# Side-chain recognition in a minibinder for a pyocin immunity protein

The target is a pyocin immunity protein from the Pseudomonas putida group.

Target sequence: MNITQLKTYLDNLGRPLDELVAESIFPSGPILEPFPESLSIFIEPVPGLTASFWAETRAFESISVLLVEGFSEAPVYAHALPEPYSVCKSRESALKIFGEPMLSKGPFKMPIVLQELGGWDKFALTSMGYPELAIVVDYDVQLNVTGFAFTVKETGYERDRAEAQSLIAASEPHRS

Starting binder sequence: MKEKKILKLTVEAIIFGGDPTDEAKKVAKKLGLPIVYHPSKRMSSEKIEYAKEVYELVKKELEK

Predicted starting complex, target first:
Amino acid sequence: MNITQLKTYLDNLGRPLDELVAESIFPSGPILEPFPESLSIFIEPVPGLTASFWAETRAFESISVLLVEGFSEAPVYAHALPEPYSVCKSRESALKIFGEPMLSKGPFKMPIVLQELGGWDKFALTSMGYPELAIVVDYDVQLNVTGFAFTVKETGYERDRAEAQSLIAASEPHRS
Amino acid sequence: MKEKKILKLTVEAIIFGGDPTDEAKKVAKKLGLPIVYHPSKRMSSEKIEYAKEVYELVKKELEK
């Protein structure tokens, strides 16, 4: 993926799927729905890329790049990325490039597949000229980069989770 | 919040991670399904089968 192709994805985060298909930014191919009426739906534009959309609004929320095979047998992205992403090989490099993360997760084991992952960091993309976007950097257990996800800062999940969590707190389990 | 929304948020949290609701934590603990903090969302045939299994387990638990 060259810088122009990446810029195209980043400039169109937040836009509806139907407009992006009409503009040939995404193909009109199959939409992946992981469960009935799932909150997120997906496209695989090419092997190793995953575009995610919020099903209710159909808004483009993230584009993910898989660089190393993870706990699934999903295809790895076979092409180079532009700088600085092409030289971002470790957590140490990610911290130098993107600064302090907004949110982080340390190492954990996946259930069922028994694979250990090195966690992830979520950074603002403000220094890259995208103040309304974030990047998630995924790691293996040696803190080598295994993938990137470019995302809107607030997803439909985060909004709906906050609303649901507020209602749950107001209706404590001790109420009948 | 509608019952279907609670189910979907719970499954989304278990499969893709993020900041789970208190209900998602309770369901995941009861089912022995650790919440997967994996915000780089990926979909494949294998991942869809996992997601369908999680969906059915959570749906069954919430219908009790």

All structures and binding outcomes here are computed predictions, not measurements.

## 1. Position 52

Tryptophan in place of binder Lys52 is predicted to impair binding. The lysine only grazes target Pro34, whereas the indole lies against target Met110, Pro111 and Ile112. The binder also docks differently, so the new hydrophobic contacts may come at the expense of the original fit. The starting design remains the parent.

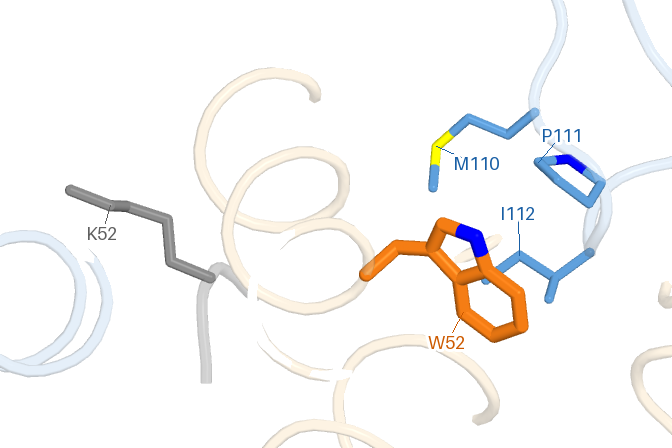
Tryptophan in place of Lys52 near target Met110, Pro111 and Ile112, with the old binder overlaid on the new pose; close-ups show old side chains in gray, new ones in orange and target residues in blue. In every panel, a dashed line is a polar contact in that particular model; some don't hold up in repeat predictions, and the text doesn't count them.

## 2. Positions 4, 19 and 52

Tyrosine replaces binder Lys4, glutamate replaces Asp19 and methionine replaces Lys52, for a large predicted loss. In the parent, Lys4 forms a salt bridge with target Glu37, and Asp19 forms one with target Arg161. Tyrosine cannot supply the first, and the longer glutamate may misalign the second. The variant has no reliable docked position, however, so its contacts cannot be assessed.

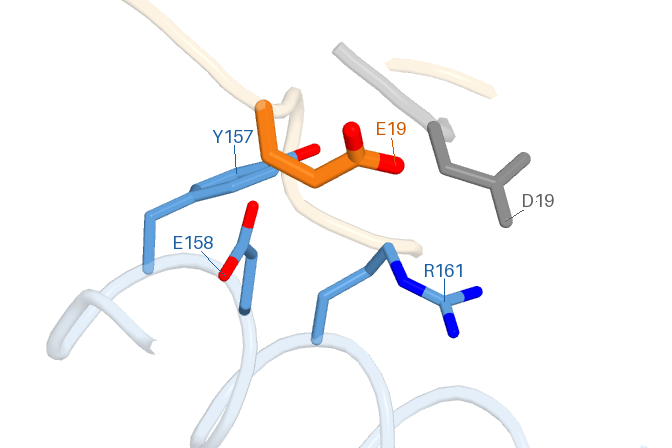
Glutamate in place of Asp19 near target Tyr157 and Arg161, with the variant overlaid on the parent's pose.

## 3. Positions 9, 21 and 47

With isoleucine in place of both binder Leu9 and Thr21, and aspartate in place of Lys47, the modelled interface deteriorates. Ile9 keeps the leucine's contacts with target Leu39, Tyr157 and Asp160 and adds Ala164. Ile21 rests more firmly on target Arg161 and Gln165, and Asp47 gains a hydrogen bond to target Ser72. These added contacts do not explain the loss.

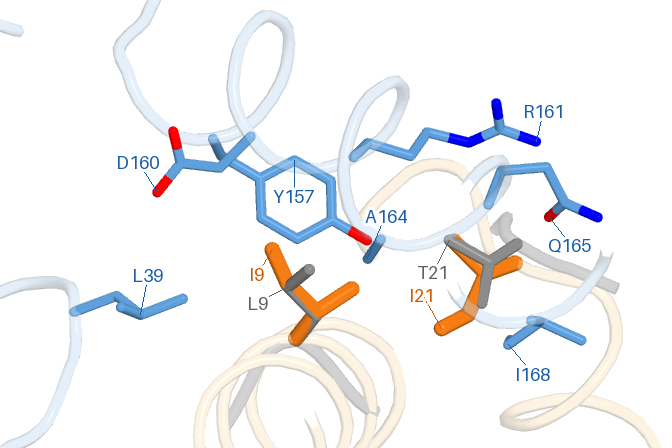
Isoleucines in place of Leu9 and Thr21, with target Leu39, Tyr157, Asp160, Arg161 and Gln165.

## 4. Position 16

Tyrosine in place of binder Phe16 is predicted to be neutral. The ring still meets target Phe42 and now also reaches target Pro34. The site appears to tolerate a hydroxyl without rewarding it, and phenylalanine stays.

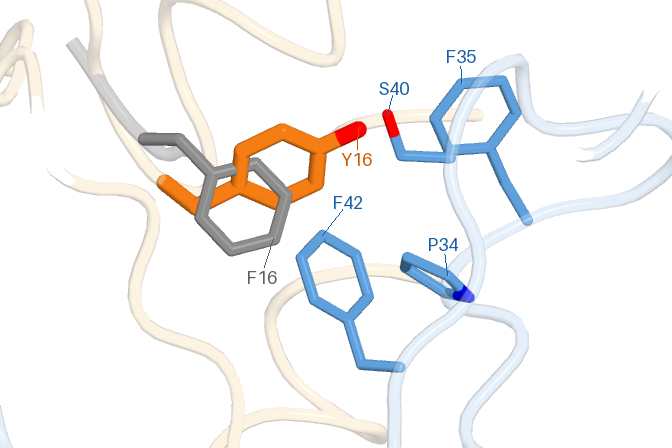
Tyrosine in place of Phe16 beside target Pro34 and Phe42, with the old binder overlaid on the new pose.

## 5. Positions 39, 40 and 55

A variant with leucine in place of binder Pro39, arginine in place of Ser40 and phenylalanine in place of Tyr55 is predicted to bind far worse. In the parent, Pro39 sits against target Trp120 and Val136, binder Ser40 hydrogen-bonds to target Asp138, and Tyr55 covers target Phe35 and Pro36. Replacing a rigid proline and a small serine with larger residues could distort their loop, but no dependable pose emerges to show this.

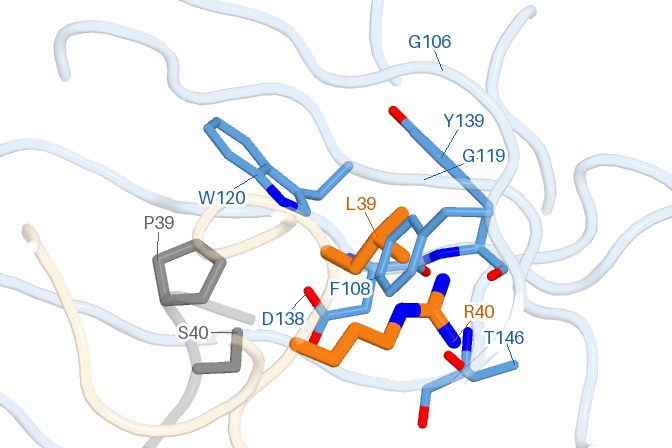
Leucine and arginine in place of binder Pro39 and Ser40 near target Trp120 and Asp138, with the variant overlaid on the parent's pose.

## 6. Position 8

Alanine in place of Lys8, in the binder's first helix, is predicted to improve binding. The lysine's salt bridge and backbone hydrogen bond with target Glu37 disappear, while the methyl group retains contact with target Phe35 and Leu39. One turn along, binder Glu12 gains contact with Phe35 and hydrogen bonds to the backbone of target Leu39 and Ser40. The smaller residue probably lets the helix seat more closely. This variant becomes the parent.

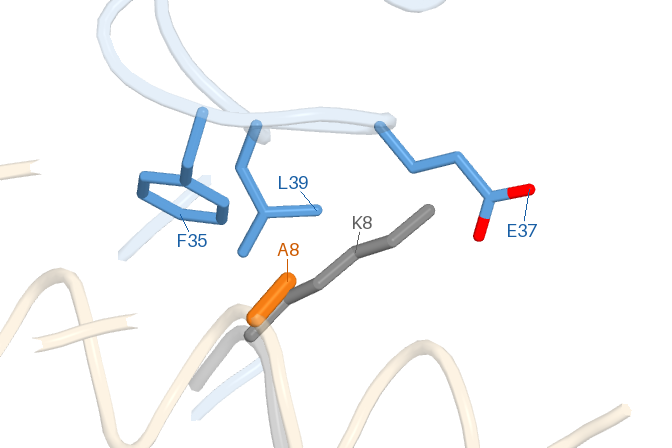
Alanine in place of Lys8, with target Phe35, Glu37 and Leu39.

## 7. Positions 12, 20 and 55

Aspartate in place of binder Glu12, glutamate in place of Pro20 and phenylalanine in place of Tyr55 are together predicted to be strongly deleterious. One methylene shorter, Asp12 loses the hydrogen bonds to target Leu39 and Ser40 and rests only on Tyr157. Glu20 lacks the proline's backbone hydrogen bond to target Arg161, while Phe55 preserves the tyrosine's contacts. The lost hydrogen bonds are a plausible cause, though no change is tested alone.

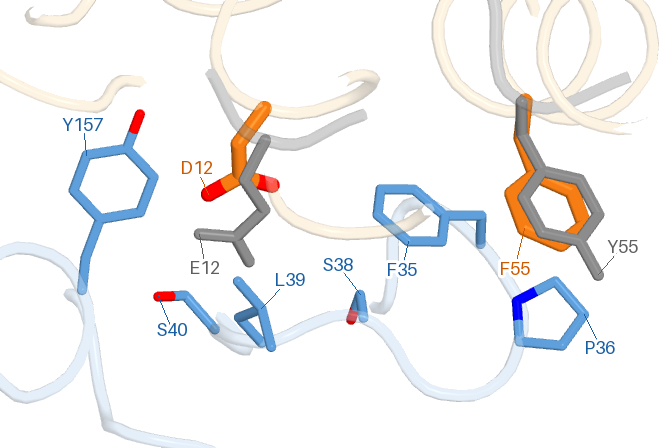
Aspartate in place of Glu12 and phenylalanine in place of Tyr55, with target Phe35, Pro36, Leu39, Ser40 and Tyr157.

## 8. Positions 41, 42 and 46

Proline replaces binder Lys41, lysine replaces Arg42 and leucine replaces Glu46, and the result is a predicted loss. Pro41 touches target Ser40 and Phe42 but lacks the lysine's hydrogen bonds to target Ser40 and Ser64. Lys42 keeps the salt bridge to target Asp138 while leaving Leu66, and Leu46 merely brushes target Ser72. Binder His38 and Ser40 also lose their contacts with Asp138, suggesting a rearranged loop.

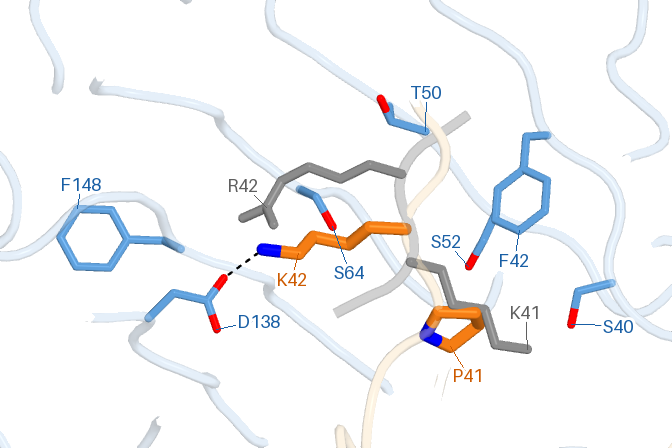
Proline in place of Lys41 and lysine in place of Arg42, with target Ser40, Phe42, Ser64 and Asp138.

## 9. Position 41

On its own, proline in place of binder Lys41 is predicted to impair binding. Contact with target Phe42 survives, but both hydrogen bonds are lost again. Proline has neither a backbone NH nor a polar side chain, which probably makes it a poor fit here. This change could account for the preceding variant's loss.

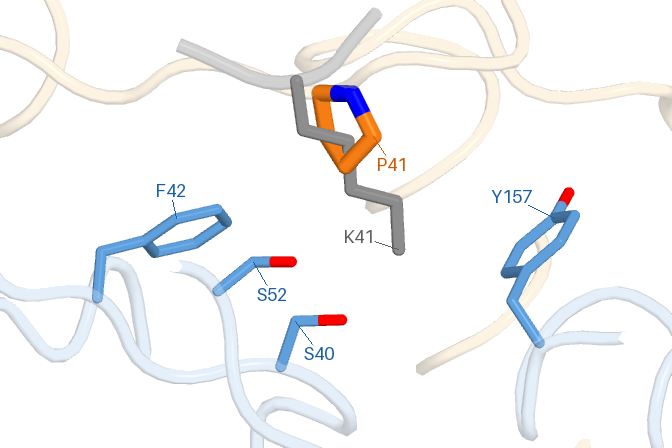
Proline in place of Lys41, with target Ser40 and Phe42.

## 10. Position 8

The modelled interface deteriorates sharply with valine in place of binder Ala8. Valine touches the same target residues, Phe35 and Leu39, but binder Glu12 loses its hydrogen bond to the backbone of target Ser40, and binder Leu9 leaves target Asp160. Two extra methyl groups seem enough to unseat the helix.

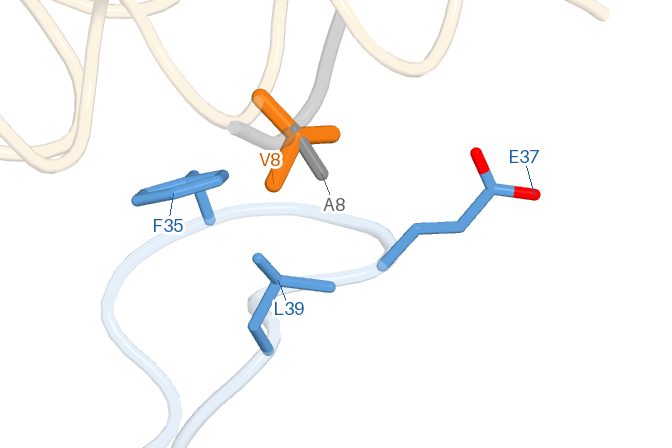
Valine in place of Ala8, with target Phe35, Glu37 and Leu39.

## 11. Positions 8, 37 and 42

Leucine in place of binder Ala8, serine in place of Tyr37 and glutamate in place of Arg42 give a large predicted loss. Leu8 trades target Phe35 for Glu37, and binder Glu12 again loses its bond to the target's Ser40 backbone. Ser37 keeps the backbone hydrogen bond to target Trp120 but no longer reaches Lys105. Glu42 reverses the charge, forfeits the salt bridge with target Asp138 and lies against target Ala74. Any of the three could contribute.

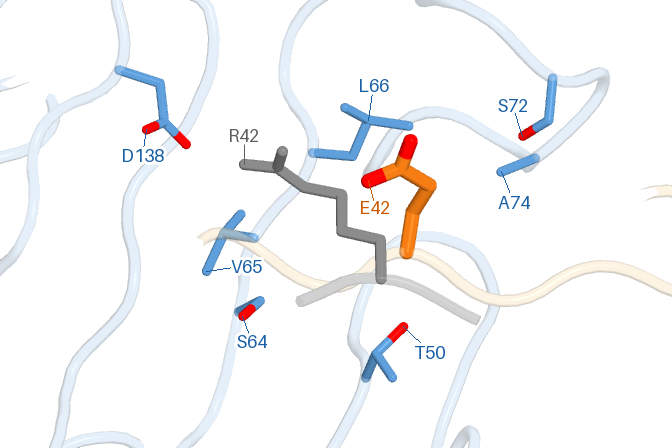
Glutamate in place of Arg42, with target Leu66, Ala74 and Asp138.

## 12. Positions 19, 23 and 55

With glycine in place of binder Asp19, valine in place of Glu23 and leucine in place of Tyr55, the variant is predicted to bind much worse. Gly19 retains backbone hydrogen bonds to target Tyr157 and Arg161 but cannot form the salt bridge, and nearby binder Pro20 and Asp22 lose backbone bonds to target Arg161 and Gln165. Val23 gives up a marginal contact with target Ile168, and Leu55 covers target Phe35 but not Pro36. A loosened loop around position 19 is one possible cause.

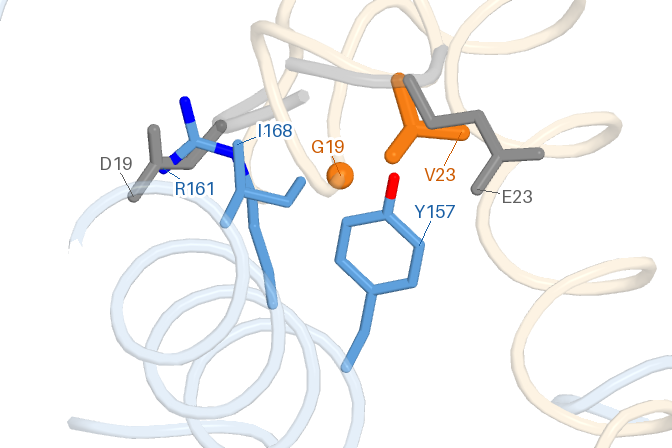
Glycine in place of Asp19 and valine in place of Glu23 near target Tyr157, Arg161 and Ile168, with the old binder overlaid on the new pose.

## 13. Position 8

Tyrosine in place of binder Ala8 is predicted to be strongly deleterious. The ring keeps contact with target Phe35 and Leu39 and adds a hydrogen bond to Glu37, while the distant binder Ser40 loses its bond to target Asp138. As with lysine, engaging Glu37 does not appear to make up for bulk at this position.

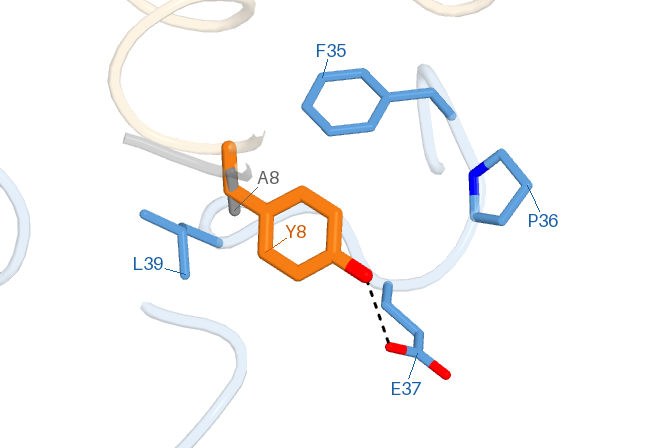
Tyrosine in place of Ala8, with target Phe35, Glu37 and Leu39.

## 14. Positions 19, 20 and 22

A large predicted loss follows when glutamate replaces binder Asp19, leucine replaces Pro20 and serine replaces Asp22. Despite its unchanged charge, Glu19 only skims target Arg161, without the salt bridge or backbone hydrogen bonds. Leu20 loses the bond to Arg161, and Ser22 loses those to target Gln165. This segment seems to depend on precise geometry as well as charge.

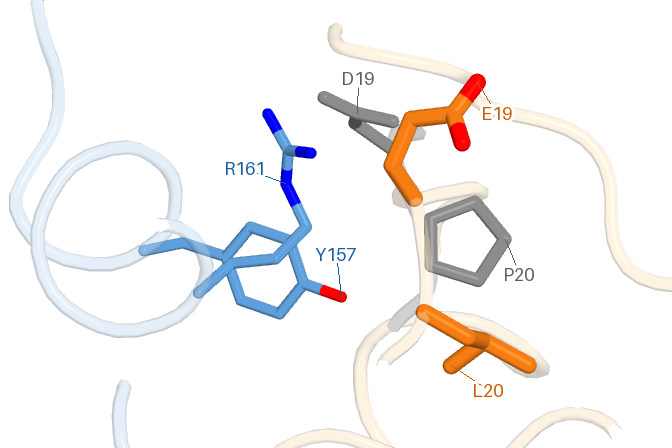
Glutamate in place of Asp19 and leucine in place of Pro20, with target Tyr157 and Arg161.

## 15. Positions 10, 42 and 46

With isoleucine in place of binder Thr10, lysine in place of Arg42 and leucine in place of Glu46, the modelled interface improves. Position 10 makes no lasting target contact before or after. Lys42 preserves the salt bridge with target Asp138 but leaves Leu66, and Leu46 lightly touches target Pro34 and Ser72. Elsewhere, binder Lys5 gains contact with target Leu39 and binder Val36 with target Phe108, although binder Ser40 loses its bond to Asp138.

Isoleucine might stabilize the binder's own fold, but no single change can be credited. Lys42 and Leu46 also appear in variant 8, so they are evidently acceptable in a setting without Pro41. All three changes pass into the new parent.

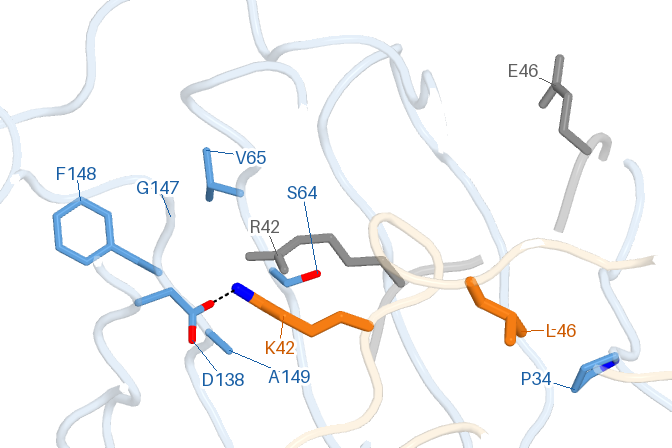
Lysine in place of Arg42 and leucine in place of Glu46, with target Pro34, Ser64 and Asp138.

## 16. Position 9

Aspartate in place of binder Leu9 is predicted to impair binding severely. Leucine nestles among target Leu39, Tyr157, Asp160 and Arg161, whereas aspartate only just reaches Leu39 and Arg161. The binder shifts, and its Met1 leaves target Asp160, Glu163 and Ala164. A short carboxylate probably fills this site poorly and is repelled by Asp160.

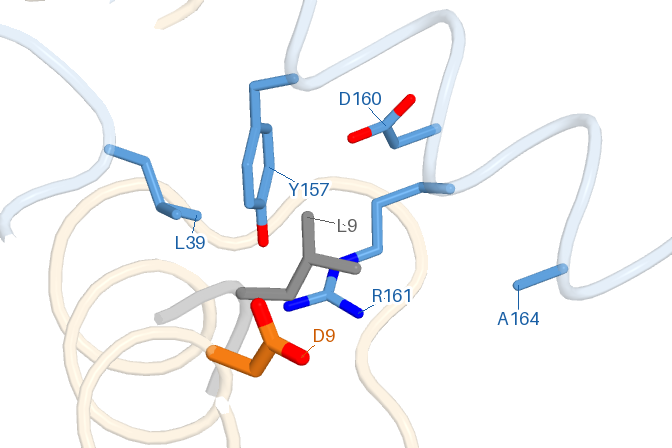
Aspartate in place of Leu9, with target Leu39, Tyr157, Asp160 and Arg161.

## The resulting design

Variant 15 is the best overall, carrying Ala8, Ile10, Lys42 and Leu46. It is predicted to bind far better than the starting design, with a confidently modelled interface.

Final binder sequence: MKEKKILALIVEAIIFGGDPTDEAKKVAKKLGLPIVYHPSKKMSSLKIEYAKEVYELVKKELEK

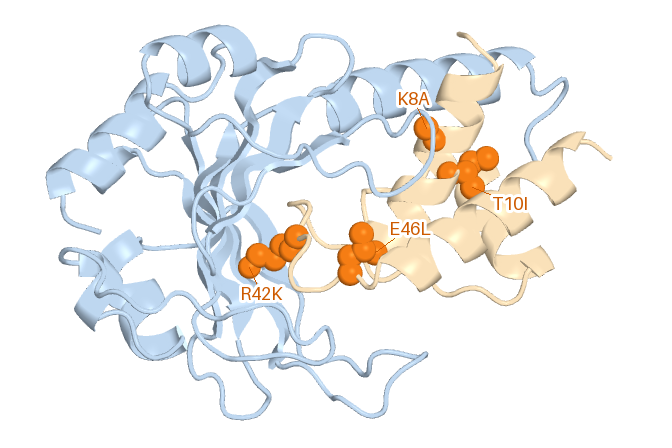
The final complex, with the target in pale blue, the binder in pale orange and side chains that differ from the start as orange spheres.

## What the predictions favor

The clearest preferences lie in the binder's first helix. The predictions favor alanine at position 8, against target Phe35 and Leu39, and leucine at 9, against target Leu39 and Tyr157. Glutamate at 12 has the reach to hydrogen-bond with the target's Leu39 and Ser40 backbone, and either phenylalanine or tyrosine serves at 16, against target Phe42.

Binder Lys41 is favored over proline. Evidence from combined changes also supports keeping binder Asp19, Pro20 and Asp22 along target Arg161 and Gln165, Tyr37 and Pro39 at target Trp120, a positive charge at 42 facing target Asp138, and an aromatic ring at 55 over target Phe35 and Pro36.

The predictions disfavor larger residues at binder position 8, aspartate at 9, proline at 41 and tryptophan at 52. Extra contacts alone are a poor guide: the modelled interface rewards side chains that preserve the seating of the helix and the hydrogen bonds around it.